Client: Here is the target, MORN repeat-containing protein 2: MPGEKHEKKKEKATPEENSGCPLAPVVFMFPNGDRYEGESIVVDGDSVERSGIGTHITSTGIIYQGSWDKDRMNGKGKLEHPSGASYEGDFLNNMFHGQGKYTWPDGSFYEGQFVENRLEGEGTYTDTEGQVWFGTFHYKTAPGLKFKLSMD

And here is the starting minibinder, 77 residues long: MSNKNLTFAEKLEEVANAEKRYPLESMRGDLRDVDVEKGILILIDKKGELAGIAEIPLTPANKAMLEELKKKLEARQ

This is the structural model for those sequences.
């Protein structure tokens, strides 16, 4: 029977210290219509990258708010899609990786472990009717144990 | 505006395709020019084309950084 608890919560330390020179805050306008507002650094005297807290808004309406390192989404953040989908949680190099919550446009959501954009490990799924199921999740390309989720 | 209901398998696939679904432009570019008085950075990509324009507040710390960046940039020219 699935349906254990999901009370486990861990605080993540943010270990990033960049060796560059901070330029915070900046307003950066991309040629494609994207916009970034937030902290950045200059590395090696002539390269600029997002680093620290900032918001990136794409020309298509995608919004990321959170931590950056080495010009990638790294650490805690929230990523929203115009369809109504969103992810809030840990990022590693632009990928969902660690603890997080993904909400689909229909309002259903998953909370739990992510590995490289995949639901992988312990978590909970809440369907559109509000039923909550606990279990170990696997995407079928991962080796190992079979995914099992019962919804009723 | 209205979304179709996804099967659970389709929901998993949506998440797995996040890189394609959430493309964010890279900010990383090489400095071409620094306007210290306006707090403007002009960046170019590897092809020599505009990567973007950054504006920063002119705090004393940021101004000192911009002056140092401009000197380093001029020394490399």
């Amino acid at each position: 029977m699935p349906g254990e608890k999901h009370e486990k919560k861990k605080e993540k330390a943010t270990p990033e210290e960049n060796s560059g020179c901070p330029l915070a805050p900046v307003v950066f306008m991309f040629p494609n219509g994207d916009r970034y507002e937030g902290e950045s650094i200059v590395v090696d005297g002539d390269s600029v990258e997002r680093s620290g807290i900032g918001t990136h808004i794409t020309s298509t309406g995608i919004i990321y708010q959170g931590s950056w390192d080495k010009d990638r989404m790294n650490g805690k953040g929230k990523l929203e899609h115009p369809s109504g989908a969103s992810y809030e949680g840990d990022f590693l190099n632009n990928m969902f990786h660690g603890q997080g919550k993904y909400t689909w446009p229909d309002g259903s959501f998953y909370e739990g472990q992510f590995v490289e954009n995949r639901l992988e490990g312990e978590g909970t799924y809440t369907d559109t009717e509000g039923q909550v199921w606990f279990g170990t999740f696997h995407y079928k390309t991962a080796p190992g144990l079979k995914f099992k989720l019962s919804m009723d | 505006m209205s979304n179709k209901n996804l099967t659970f398998a389709e929901k998993l696939e949506e998440v797995a395709n996040a890189e394609k679904r959430y493309p964010l432009e890279s900010m990383r570019g090489d400095l071409r020019d620094v306007d210290v008085e306006k707090g403007i950075l002009i960046l170019i990509d590897k092809k020599g084309e505009l990567a973007g324009i950054a504006e920063i507040p002119l705090t004393p710390a940021n101004k000192a950084m911009l002056e140092e960046l401009k000197k380093k940039l001029e020394a490399r020219q």

Where does it sit?

Consultant: Along a face built largely from strands. The binder's first helix lies against the target's Phe96, Tyr102, Trp104 and Tyr125. A loop then passes target His56, Trp68 and Arg50, while the binder's strands and second helix meet the region around target Val27, Phe28 and Val48. All structures and binding outcomes here are computed estimates; none has been measured. Each round changes a few binder residues in the parent, meaning the best design so far.

Client: Round 1 puts lysine in place of Ala61 and isoleucine in place of Glu68, second-helix residues with no steady target contact. Would this variant bind less well than the parent?

Consultant: No, about as well, by prediction, so the parent stays. Neither new side chain settles against the target, which probably explains the indifference.

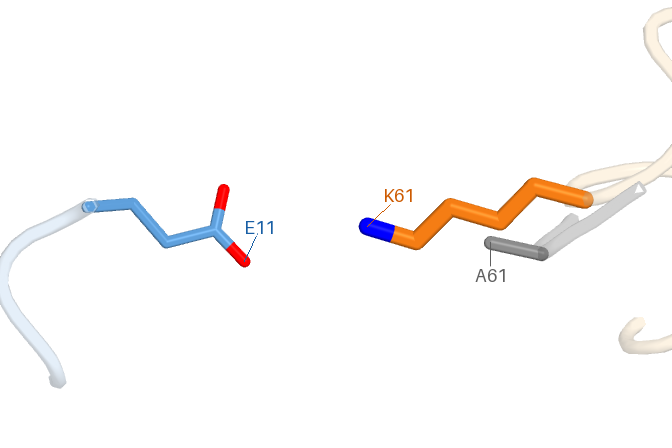
Lysine in place of Ala61 near target Glu11, with the old side chain gray, the new one orange and the target blue, as in all the close-ups. Each close-up shows one of several predicted models, with close polar atoms joined by dashes; some don't hold up in repeat predictions, and the text doesn't count them.

Client: Round 2 has leucine in place of Ala16, tyrosine in place of Glu19 and methionine in place of Pro57. Ala16 rests on target Tyr139 and shares a backbone hydrogen bond with target Asn117, which Glu19 grazes. Pro57 lies against target Pro25. Is this deleterious?

Consultant: Yes, it is predicted to be deleterious. Tyr19 reaches target Met95 and Asn117, but the backbone bond goes and Met57 only brushes target Pro25. Neighboring helix contacts also disappear, suggesting that the bulkier residues unseat the helix.

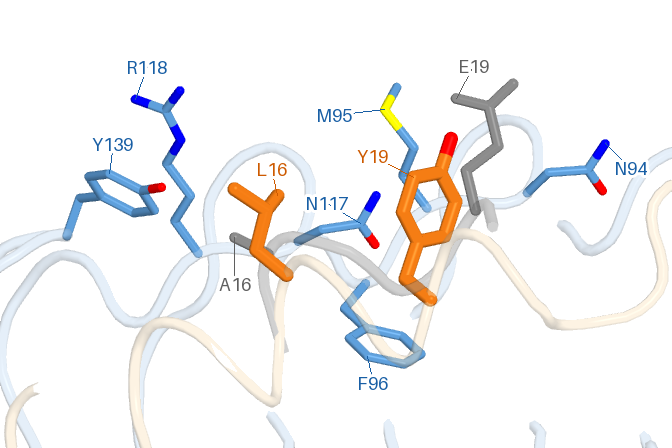
Leucine in place of Ala16 and tyrosine in place of Glu19, with target Met95, Asn117 and Tyr139.

Client: Round 3 tries glutamine in place of Leu12, which touches target Leu119 and Tyr139, and phenylalanine in place of Leu24, which touches target His56, Thr58 and Trp68. Does recognition improve?

Consultant: No, predicted recognition is unaffected. Gln12 keeps only target Tyr139, while Phe24 extends to target Ile62, Tyr64, Met73 and Leu79. That pocket seems to accept a ring, though the added contact brings this pair no net gain.

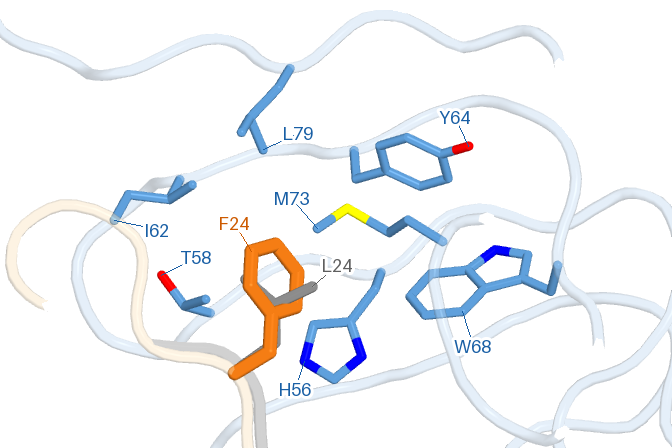
Phenylalanine in place of Leu24, among target His56, Tyr64, Trp68 and Met73.

Client: Round 4 has histidine in place of Glu13, which hydrogen-bonds to target Tyr139, and proline in place of Ala18, which nestles against target Phe96 and Asn117. True or false: this favors binding.

Consultant: False; it is expected to disfavor binding. His13 keeps the hydrogen bond, but Pro18 has no steady contact, and binder Glu14 and Arg21 lose their bonds to target Tyr102 and Ser83. Proline lacks the amide hydrogen a helix needs, so distortion is plausible.

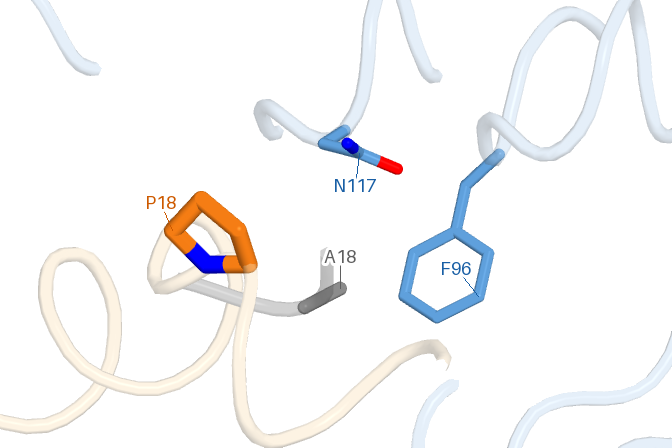
Proline in place of Ala18, beside target Phe96 and Asn117.

Client: Round 5 puts arginine in place of Leu41 and valine in place of Ala51. These strand residues only skim the target, Leu41 at Leu23 and Ala51 at Phe28, Phe30 and Pro31. Would it bind less well?

Consultant: Yes, far less well in the prediction, with no reliable placement on the target. Such light contacts don't explain that; perhaps the charge or added bulk upsets the binder's own core.

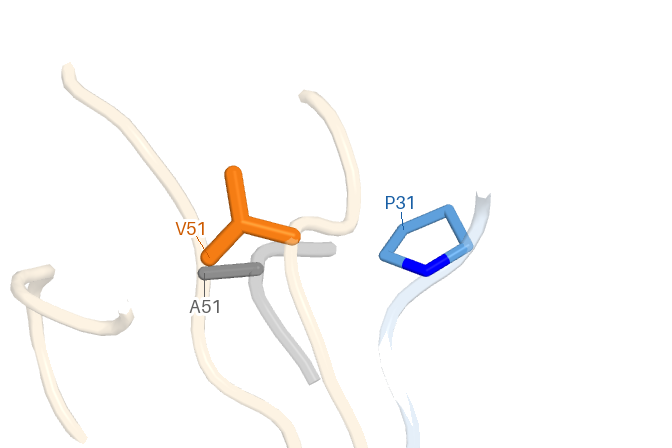
Valine in place of Ala51, near target Pro31.

Client: Round 6 has alanine in place of Ser26, proline in place of Glu55 and tyrosine in place of Arg76. Ser26 hydrogen-bonds to target Asp71, Glu55 pairs backbones with target Val27, and Arg76 forms a salt bridge with target Asp46. Is this deleterious?

Consultant: Yes, predicted binding is weaker, and the modelled arrangement is too uncertain to read. Each change could remove a polar link, with proline particularly ill suited to strand pairing, but their effects can't be separated.

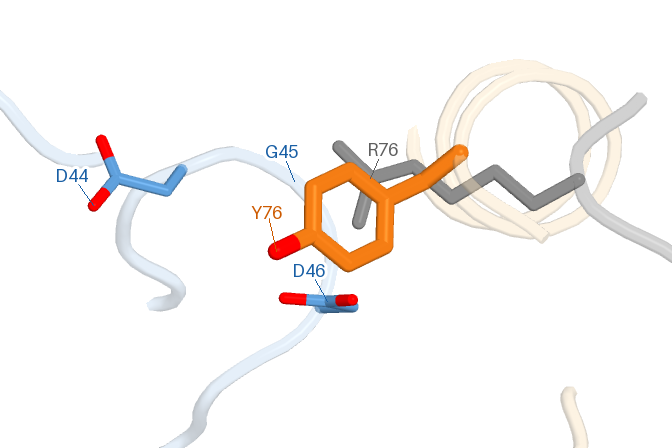
Tyrosine in place of Arg76, with the variant laid onto the parent's pose near target Asp44, Gly45 and Asp46.

Client: Round 7 tries lysine in place of Leu12, still against target Leu119 and Tyr139, and proline in place of Arg21, which leans on target His81 and hydrogen-bonds to target Ser83. Does recognition improve?

Consultant: No, modelled recognition worsens. Lys12 keeps target Leu119 and bonds to the backbone of target His138. Pro21 loses its hold, however, and neighboring binder Tyr22 lets go of target His81 and its bond to target Tyr102, so I suspect the proline.

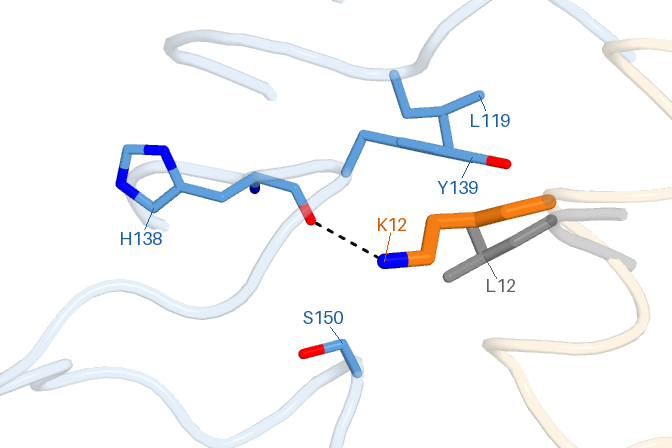
Lysine in place of Leu12, with target Leu119, His138 and Tyr139.

Client: Round 8 has methionine in place of Arg21, lysine in place of Leu41 and histidine in place of Ala54. Their respective target contacts are His81 and Ser83, a graze of Leu23, and Phe28. True or false: this favors binding.

Consultant: False; predicted binding falls sharply, and no trustworthy pose emerges. As in round 5, position 41 receives a charge, which hints that it needs to be nonpolar. Losing Arg21 or crowding target Phe28 could also be responsible.

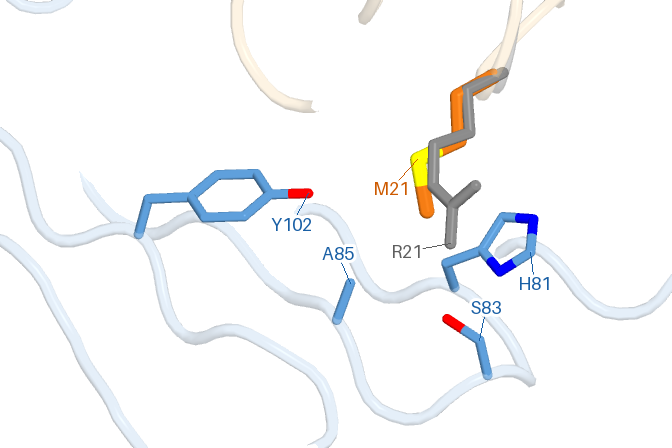
Methionine in place of Arg21, near target His81 and Ser83.

Client: Round 9 puts aspartate in place of both Glu14 and Glu25. Glu14 hydrogen-bonds to target Tyr102. Glu25 lies against target Phe30 and Asn32, with backbone bonds to target Asp34 and Arg50. Would it bind less well?

Consultant: Yes, less well, as computed. Asp14 keeps its bond. Asp25 gains one to target Asn32, but loses the bond to target Asp34 and puts its negative charge close to that acid. Repulsion may contribute.

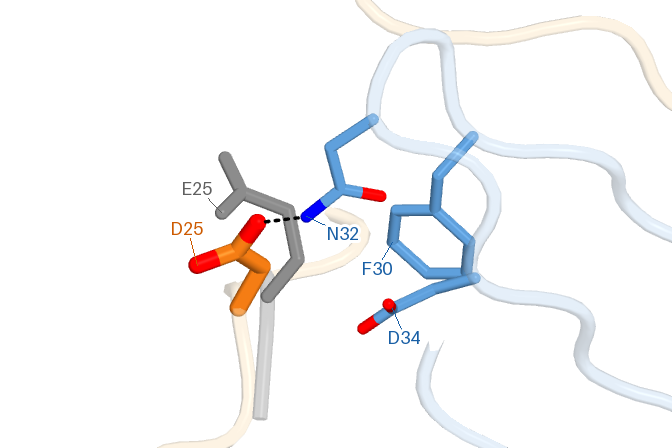
Aspartate in place of Glu25, with target Phe30, Asn32 and Asp34.

Client: Round 10 has methionine in place of Leu24, proline in place of Glu25 and isoleucine in place of Glu68. Leu24 sits by target His56, Thr58 and Trp68, Glu25 has the contacts just described, and Glu68 has no steady ones. Is this deleterious?

Consultant: No, it is predicted to be strongly advantageous, and this becomes the parent. Met24 fits against target His56, Trp68 and Met73. Pro25 touches target Phe30 and His56 and keeps the backbone bond to target Arg50. Proline may stiffen the loop while removing an acid near target Asp34. Ile68 still makes no steady contact, so the loop pair is the likelier source, though neither change is isolated.

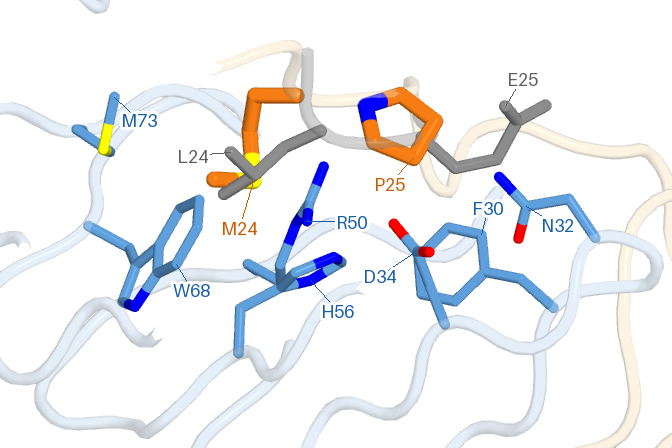
Methionine in place of Leu24 and proline in place of Glu25, with target Phe30, Arg50, His56, Trp68 and Met73.

Client: Round 11 tries serine in place of Thr7, arginine in place of Asp30 and lysine in place of Ala64. Asp30 brushes target Asp46; the others have no steady target contact. Does recognition improve?

Consultant: No, it is expected to worsen. Arg30 rests against target Asp46 without a salt bridge, Ser7 and Lys64 stay clear, and binder Met65 loses target Cys21. The contacts offer no clear cause.

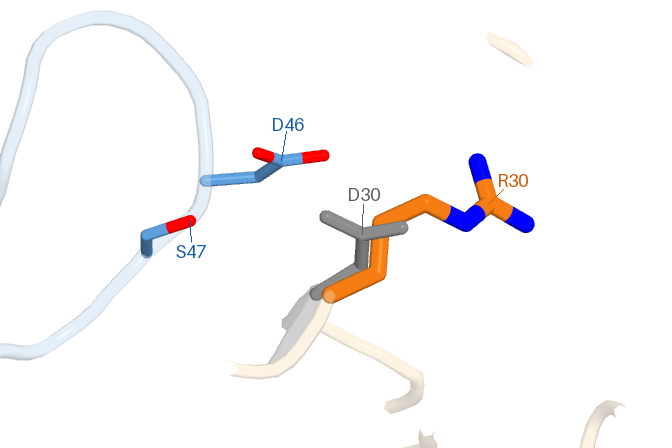
Arginine in place of Asp30, beside target Asp46 and Ser47.

Client: Round 12 has glutamine in place of both Leu12, on target Leu119 and Tyr139, and Arg76, which has no steady contact in this parent. True or false: this favors binding.

Consultant: False; predicted binding is about the same. Gln12 only grazes its surroundings, and Gln76 skims target Asp46. As in round 3, binder Phe8 picks up target Leu119, possibly compensating for the missing leucine.

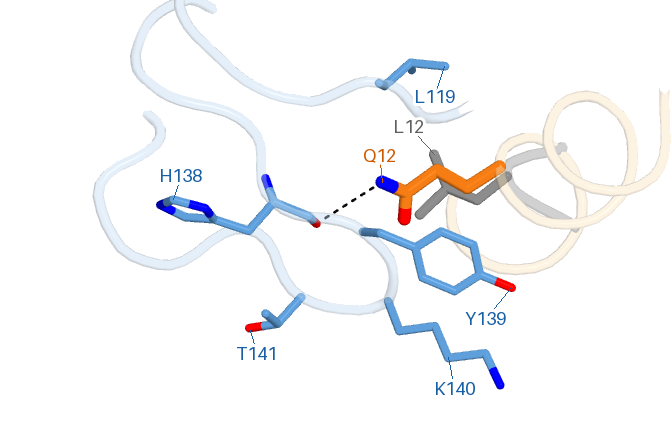
Glutamine in place of Leu12, near target Leu119, His138, Tyr139 and Thr141.

Client: Round 13 puts phenylalanine in place of Leu43, which touches target Phe28 and Val48, and again glutamine in place of the unengaged Arg76. Would it bind less well?

Consultant: Yes, the prediction is weaker binding. Phe43 keeps both contacts and adds target Ser47, while Gln76 stays unengaged. Binder Asn62 loses a hydrogen bond to the backbone of target Ala24, but the reason for the decline is unclear.

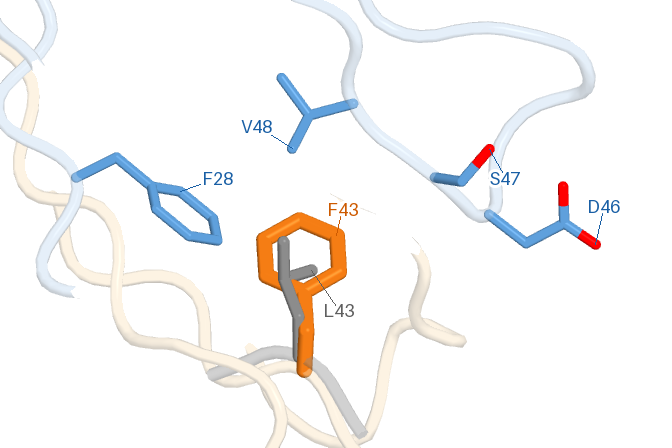
Phenylalanine in place of Leu43, with target Phe28, Ser47 and Val48.

Client: Round 14 has proline in place of Leu6, lysine in place of Arg21 and glutamine in place of Glu55. Leu6 grazes target Trp104, Arg21 holds target His81 and Ser83, and Glu55 pairs with target Val27 and touches target Met29. Is this deleterious?

Consultant: Yes, markedly so in the prediction. Pro6 and Lys21 have no steady contacts, and Gln55 keeps only the backbone bond. Lysine preserves the charge, so arginine's flat, hydrogen-bonding tip may be what matters, although the other changes cloud that inference.

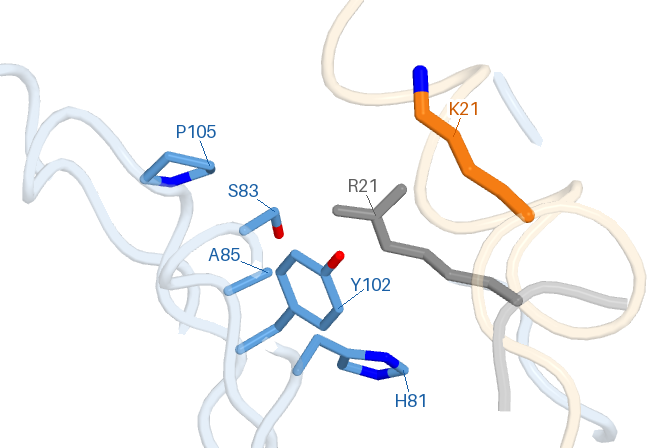
Lysine in place of Arg21, near target His81 and Ser83.

Client: Round 15 tries isoleucine in place of Phe8 and methionine in place of both Lys11 and Val15. Phe8 lies on target Tyr125 and Phe137. Lys11 rests on target Trp104, forms a salt bridge with target Asp106 and hydrogen-bonds to target Ser108 and Tyr125. Val15 sits among target Phe96, Tyr102, Trp104, Phe114 and Leu119. Does recognition improve?

Consultant: No, computed recognition worsens greatly. Ile8 trades target Phe137 for Leu145, Met11 loses the salt bridge and side-chain hydrogen bonds, and Met15 loses target Trp104. Binder Glu14 and Ala18 also lose contacts, suggesting a poorly seated helix.

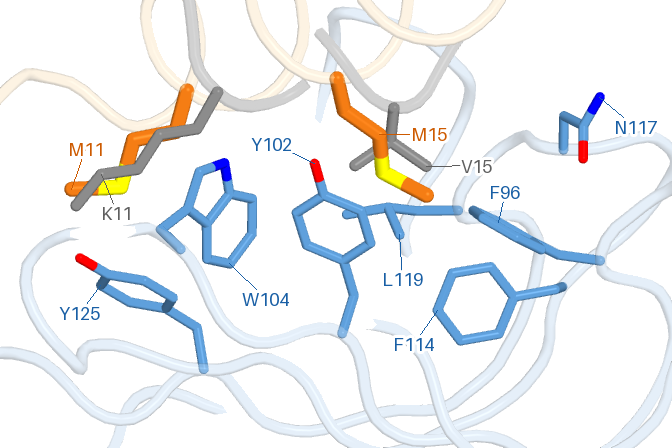
Methionine in place of both Lys11 and Val15, with target Phe96, Tyr102, Trp104 and Tyr125.

Client: Round 16 combines arginine in place of Asp30, which brushes target Asp46, with phenylalanine in place of Leu43, against target Phe28 and Val48. True or false: this favors binding.

Consultant: True, by prediction, and it becomes the parent. Arg30 now forms a salt bridge with target Asp46, while Phe43 keeps the leucine's contacts. Opposite charges plausibly help, but each change appeared earlier in a variant predicted to be weaker, so their effects seem to depend on the accompanying changes.

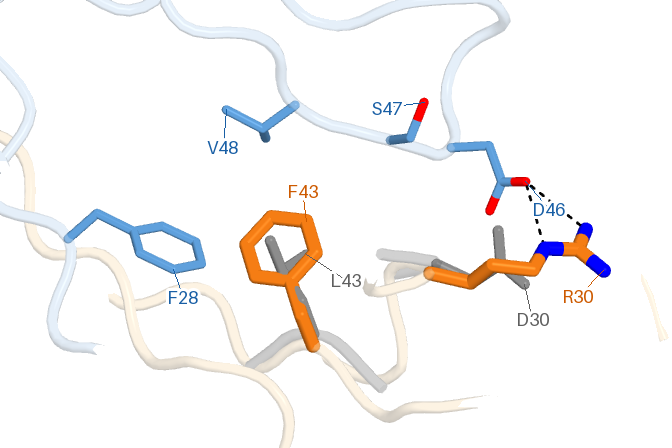
Phenylalanine in place of Leu43 and arginine in place of Asp30, with target Phe28, Asp46 and Val48.

Client: Which design is best overall?

Consultant: That one, carrying Met24, Pro25 and Ile68 from round 10, plus Arg30 and Phe43. Its interface is confidently modelled, and it is predicted to bind far better than the start.

Its sequence is: MSNKNLTFAEKLEEVANAEKRYPMPSMRGRLRDVDVEKGILIFIDKKGELAGIAEIPLTPANKAMLEILKKKLEARQ

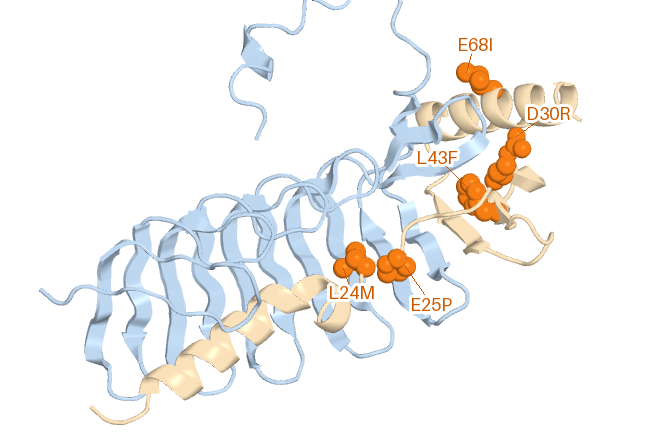
The final complex, with the target pale blue, the binder pale orange and side chains that differ from the start as orange spheres.

Client: So what does this target want from a binder?

Consultant: The predictions favor a first helix with Phe8, compact Val15, small Ala16 and Ala18, and adjoining Tyr22 against the target's aromatic surface. Binder Lys11 supplies the charge for target Asp106, and Arg21 reaches target His81 and Ser83. Position 12 tolerates glutamine.

In the binder's loop, they favor nonpolar Met24 by target Trp68, paired with Pro25, and the design retains Met27 against target Phe28 and Val48. Further along, they favor Arg30 facing target Asp46 together with Phe43, while binder Ile53 and Glu55 pair backbones with target Met29 and Val27.

They argue against proline in the first helix or pairing strand, charge at position 41, aspartate at 25, replacing Arg21, and extra bulk at the small alanines. Every change came with others, so these preferences remain inferences from combinations.